Target, bacterial ribonuclease VapC: MFVLDTNVISETFKPRPDAGVATWMDSSLATRSYVTAMTKAELLVGLANMPDGKRKAALGSVIGAFFTTWLKTPVLAFGDREAEAYAEIVSKRRFLGRPIREFDAQIASVARSRGFAVVTRNVADFSDCGINIVNPWEGA

Starting antibody Fv, with heavy chain (HC) and light chain (LC) each numbered sequentially: VH: QVQLVQSGAEVKKPGASVKVSCKAFGYTFTSRPIHWVRQAPGQGLEWVGWIKPGNGDTRYAQKFQGRVTMTRDTSISTAYMELSRLRSDDTAVYYCARMPDRYTDSSGSWGQGTMVTVSS VL: DIQMTQSPSSVSASVGDRVTIACQASQYIDIDLNWYQQRPGKAPQLLIYKAFRYGSGVPSRFSGSGSGTDFTLTINSLQPEDFATYYCQQDNSYPYTFGGGTKLEIK

All structures and outcomes here are computed predictions, and none was measured in a lab.

## Round 1: HC Arg102Leu/LC Phe52Trp

HC Arg102 rests on target Trp70, and LC Phe52 lies against target Phe13, Lys14, Pro15 and Val62. What happens if they become leucine and tryptophan, respectively?

Prediction: The pair ranks far lower than the start, which remains the running best. No reliable binding pose emerges, and neither mutation can be singled out.

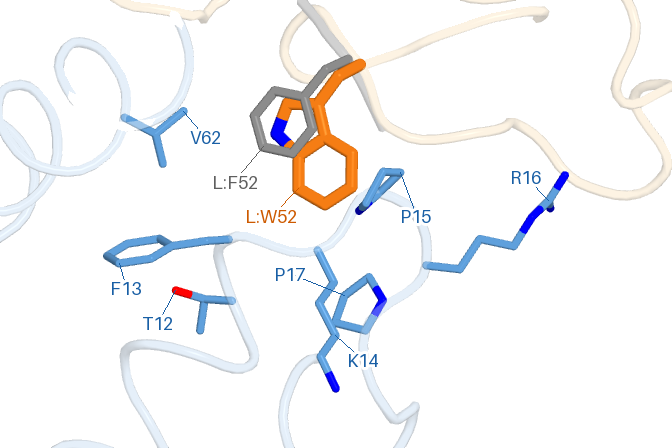
LC Phe52Trp overlaid on the starting pose, with the old side chain gray, the new one orange and target residues, including Phe13, Pro15 and Val62, blue. Dashes in these pictures mark polar contacts in a single prediction; a bond that most other predictions lack is treated as absent in the text.

## Round 2: HC Thr104Ser/LC Tyr54Ser

HC Thr104 touches target Ala22 and hydrogen-bonds to target Asp26. LC Tyr54 lies along target Pro15 and Arg16, bonding backbone to backbone with the proline. Can serine serve at both positions?

Prediction: This is expected to hurt greatly, and the antibody's placement becomes uncertain. Serine keeps threonine's hydroxyl but has nothing like tyrosine's ring, so the LC mutation is the likelier cause.

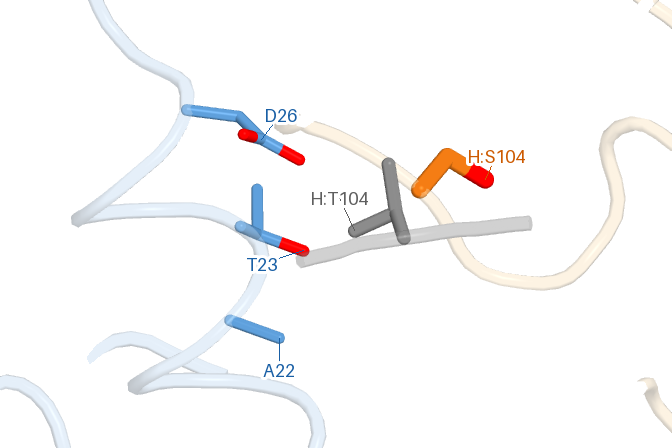
HC Thr104Ser overlaid on the starting pose, near target Ala22 and Asp26.

## Round 3: HC Tyr103Gly/LC Asp30Ser

In CDR-H3, HC Tyr103 nestles among target Thr12, Ala22, Met25, Asp26 and Trp70. LC Asp30 hydrogen-bonds to target Thr69. How do glycine and serine fare in their places?

Prediction: They underperform badly in silico, giving no dependable complex. Glycine would empty a largely nonpolar pocket and loosen the loop, although the serine may contribute too.

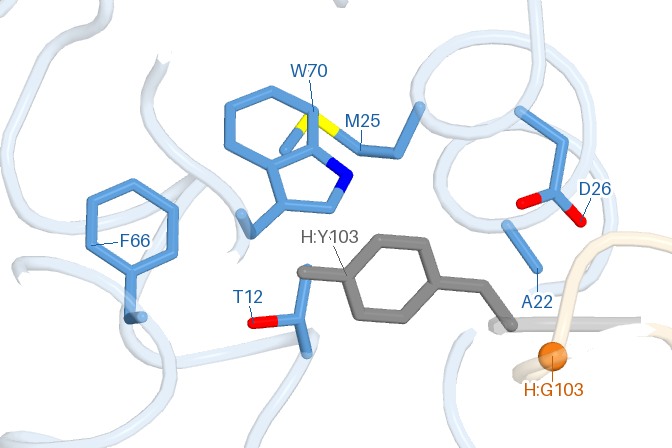
HC Tyr103Gly overlaid on the starting pose, among target Thr12, Met25 and Trp70.

## Round 4: HC Arg102Val

HC Arg102 leans on an aromatic residue, target Trp70. Would hydrophobic valine suit that neighbor?

Prediction: Valine is computed to be highly unfavorable, and the pose is unresolved. Arginine can lay its long chain and flat, charged tip against a ring, which a short branched side chain probably cannot imitate.

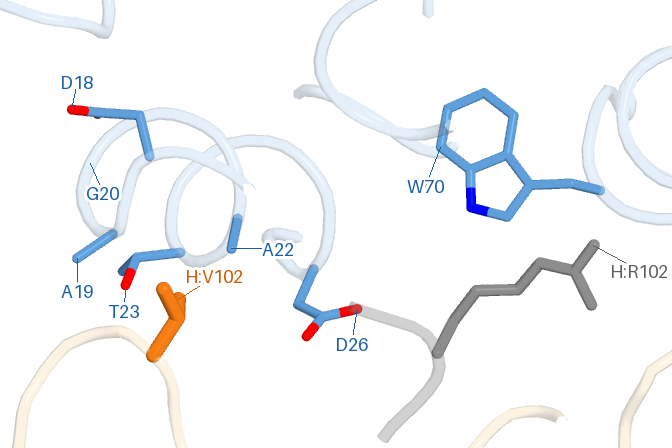
HC Arg102Val overlaid on the starting pose, with target Ala22, Asp26 and Trp70.

## Round 5: LC Ile31Val/LC Tyr54Arg

LC Ile31 has no consistent target partner, while LC Tyr54 covers target Pro15 and Arg16. What follows from trimming the first to valine and making the second arginine?

Prediction: The variant ranks far lower and cannot be placed reliably. Trading a ring for a positive charge beside target Arg16 is a plausible cause, though this pair does not isolate it.

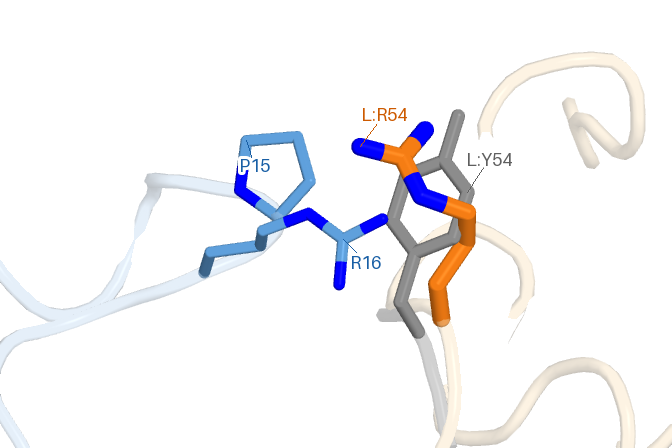
LC Tyr54Arg overlaid on the starting pose, beside target Pro15 and Arg16.

## Round 6: LC Asp30Ser/LC Arg53Leu

LC Asp30 hydrogen-bonds to target Thr69, and LC Arg53 to the backbone of target Thr12. What if both give way to uncharged residues?

Prediction: The combination is predicted to be strongly deleterious, with no trustworthy pose. Leucine's side chain cannot hydrogen-bond and serine has less reach than aspartate, so either could be responsible.

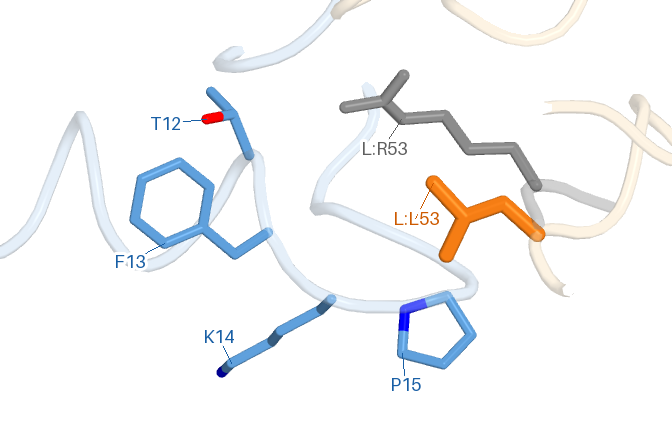
LC Arg53Leu near target Thr12, Phe13 and Lys14.

## Round 7: LC Gly55Glu

LC Gly55 only grazes target Arg16. How does a glutamate fare near that positive charge?

Prediction: It is expected to hurt severely, leaving the binding mode uncertain. The contacts do not explain this; perhaps the loop needs a backbone shape that glycine adopts more easily.

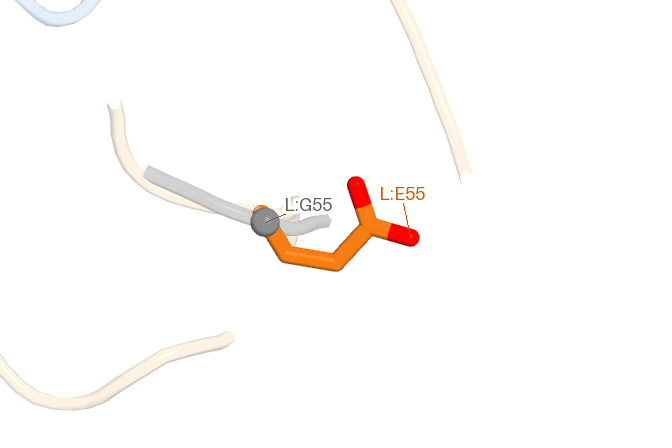
LC Gly55Glu overlaid on the starting pose, with no target residue close enough to draw.

## Round 8: LC Phe52Trp

LC Phe52 sits between target Val62 and the target stretch from Phe13 to Pro15. What does tryptophan do on its own?

Prediction: It ranks far below the running best, with no settled pose. This mutation could alone account for round 1, probably because the double ring fits the site poorly.

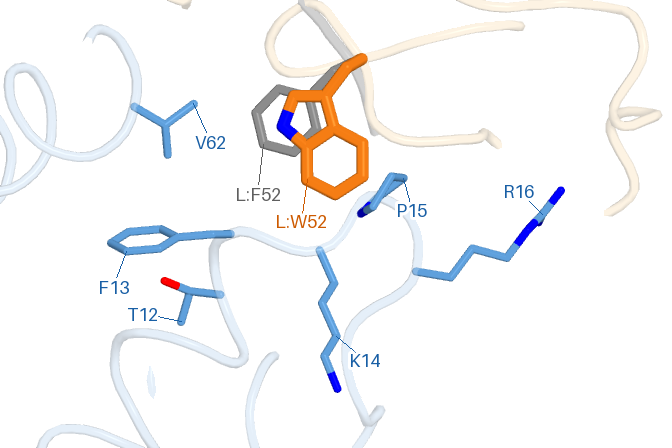
LC Phe52Trp overlaid on the starting pose, against target Phe13, Pro15 and Val62.

## Round 9: HC Arg102Gly

What if HC Arg102, the partner of target Trp70, has no side chain at all?

Prediction: Glycine underperforms heavily in silico and yields no convincing complex. Together with valine, it suggests that the cost comes from losing arginine's reach and contact with the ring.

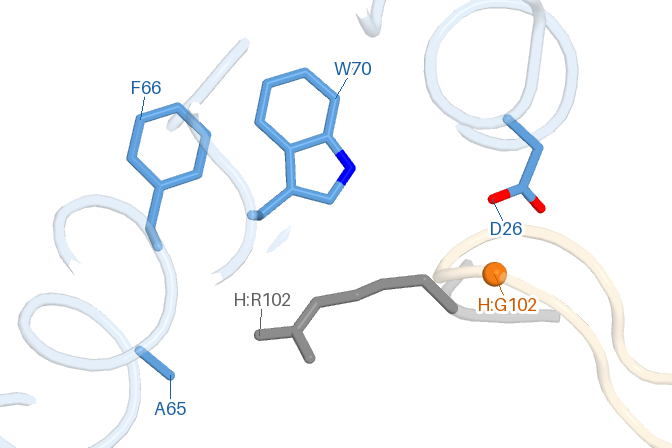
HC Arg102Gly overlaid on the starting pose, near target Asp26, Phe66 and Trp70.

## Round 10: LC Phe52Arg

Could flexible arginine replace LC Phe52 against target Phe13, Lys14, Pro15 and Val62?

Prediction: The swap is computed to be very unfavorable, with no reliable pose, so the start is still the running best. The site seems to need both phenylalanine's size and its nonpolar character.

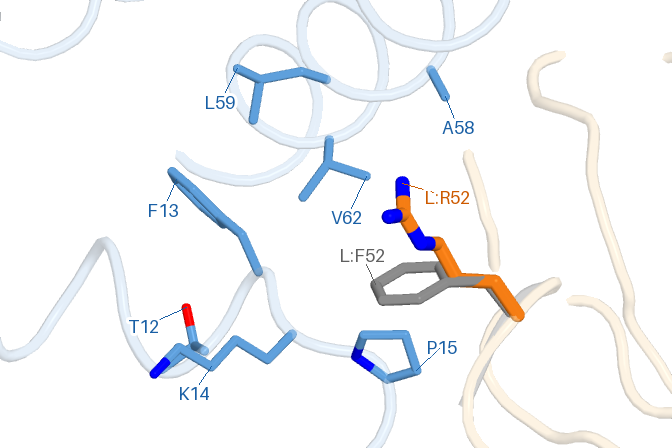
LC Phe52Arg overlaid on the starting pose, near target Phe13, Lys14 and Val62.

## Round 11: HC Asp101Arg/HC Thr104Ser

HC Asp101 sits against target Asp26, which is also negative. HC Thr104 hydrogen-bonds to that same residue and touches target Ala22. What do arginine and serine bring?

Prediction: The pair outperforms the start in silico and becomes the running best. HC Arg101 contacts target Asp26 and hydrogen-bonds to its backbone. HC Ser104 keeps threonine's hydrogen bonds but no longer touches target Ala22. Relief of charge repulsion is a likely reason, though neither mutation is tested alone. Serine's acceptance here also hints that LC Tyr54Ser drove the loss in round 2.

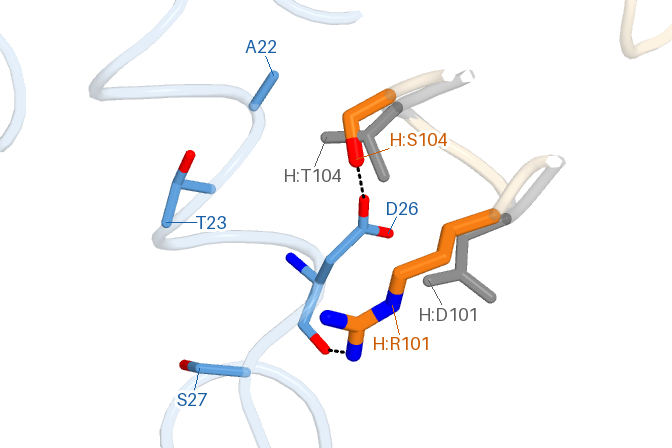
HC Asp101Arg/HC Thr104Ser beside target Ala22, Asp26 and Ser27.

## Round 12: HC Tyr103Phe

HC Tyr103 is surrounded by target Thr12, Ala22, Met25, Asp26 and Trp70. What does removing its hydroxyl do?

Prediction: Phenylalanine is expected to help and joins the running best. It keeps the same neighbors and the bond from its backbone to target Asp26. The HC Arg102 backbone gains a hydrogen bond to that aspartate, while LC Asp30 picks up target Ala65 and recovers the bond to target Thr69 seen in the start. The pocket probably prefers a ring with no polar group to bury.

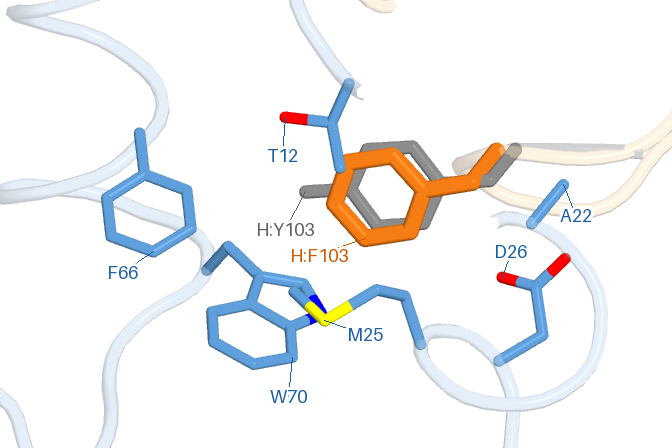
HC Tyr103Phe among target Thr12, Met25, Asp26 and Trp70.

## Round 13: HC Phe103Met/HC Ser104Lys

HC Phe103 now fills that pocket, and HC Ser104 hydrogen-bonds to target Asp26. Can methionine take the pocket while lysine faces the acid?

Prediction: This variant ranks far lower, lacks a credible pose and is set aside. Methionine may miss the ring's flat packing, and lysine may be too long for serine's close hydrogen bond.

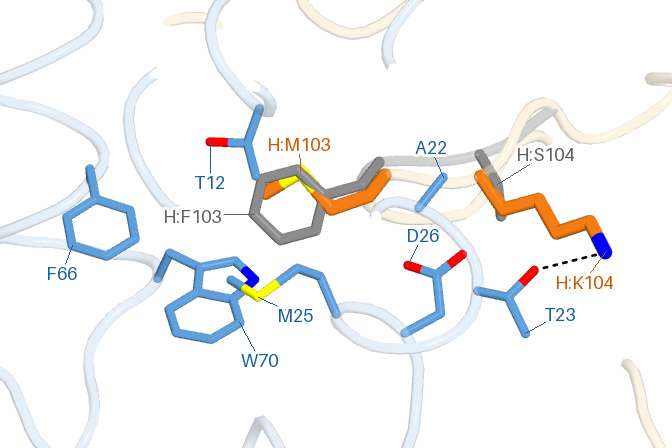
HC Phe103Met/HC Ser104Lys near target Met25, Asp26 and Trp70.

## Round 14: LC Tyr54Gln

LC Tyr54 lies across target Pro15 and Arg16. How does glutamine compare?

Prediction: It is predicted to be deleterious, and tyrosine stays. Glutamine keeps the backbone bond to target Pro15 and both touches and hydrogen-bonds to target Arg16. However, packing against the proline disappears, as does the bond from the HC Arg102 backbone to target Asp26. A new hydrogen bond apparently cannot make up for a ring resting on proline.

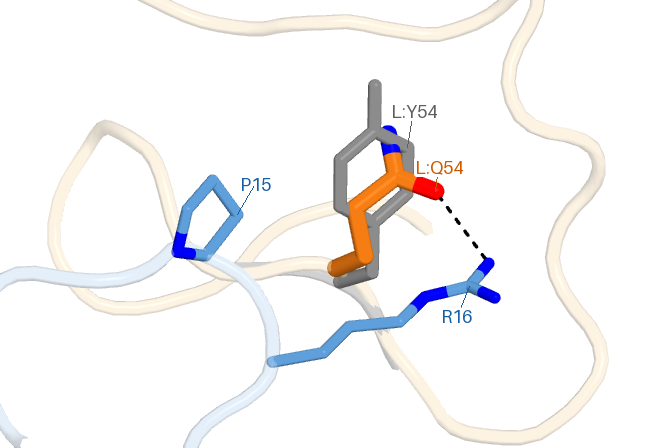
LC Tyr54Gln beside target Pro15 and Arg16.

## Round 15: LC Ile31Leu

In the running best, LC Ile31 of CDR-L1 touches target Ala65. Does it matter if leucine moves the branch one carbon outward?

Prediction: Leucine ranks higher and is carried forward. It meets target Val62 as well as Ala65, suggesting a closer fit to this nonpolar helix face.

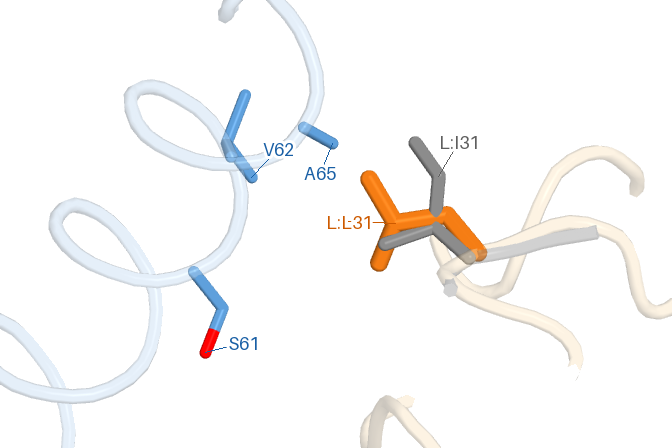
LC Ile31Leu near target Ser61, Val62 and Ala65.

## What the target wants

The overall best carries HC Asp101Arg/HC Tyr103Phe/HC Thr104Ser/LC Ile31Leu. It ranks far higher than the start, and its interface is predicted with confidence.

Its sequence: VH: QVQLVQSGAEVKKPGASVKVSCKAFGYTFTSRPIHWVRQAPGQGLEWVGWIKPGNGDTRYAQKFQGRVTMTRDTSISTAYMELSRLRSDDTAVYYCARMPRRFSDSSGSWGQGTMVTVSS VL: DIQMTQSPSSVSASVGDRVTIACQASQYIDLDLNWYQQRPGKAPQLLIYKAFRYGSGVPSRFSGSGSGTDFTLTINSLQPEDFATYYCQQDNSYPYTFGGGTKLEIK

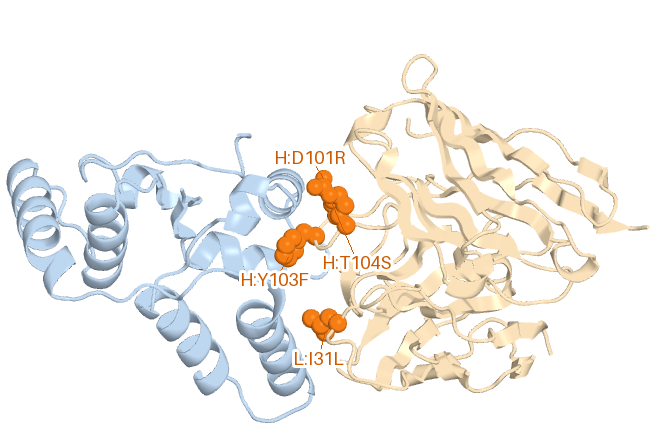
The final complex, with the target pale blue, the binder pale orange and side chains that differ from the start as orange spheres.

The predictions favor a CDR-H3 built around target Asp26: positive HC Arg101, which forms a salt bridge with it in the final model, a small hydroxyl side chain at HC 104, and backbone hydrogen bonds from HC 102 to 104. They also favor arginine at HC 102 against target Trp70 and phenylalanine at HC 103 in the adjoining pocket.

On the LC, they favor Leu31 against target Val62 and Ala65, Phe52 among target Phe13, Pro15 and Val62, and Tyr54 on target Pro15. Modelled hydrogen bonds complete the interface, from LC Asp30 to target Thr69, LC Arg53 to the target backbone at Thr12 and Lys14, the LC Val58 backbone to target Arg16, and LC Ser67 to target Ser61.

The predictions argue against shortening HC Arg102, enlarging or charging LC Phe52, removing the ring of LC Tyr54 and replacing LC Gly55 with glutamate. Less directly, from paired mutations, they also disfavor losing the ring at HC 103 or placing an acid beside target Asp26.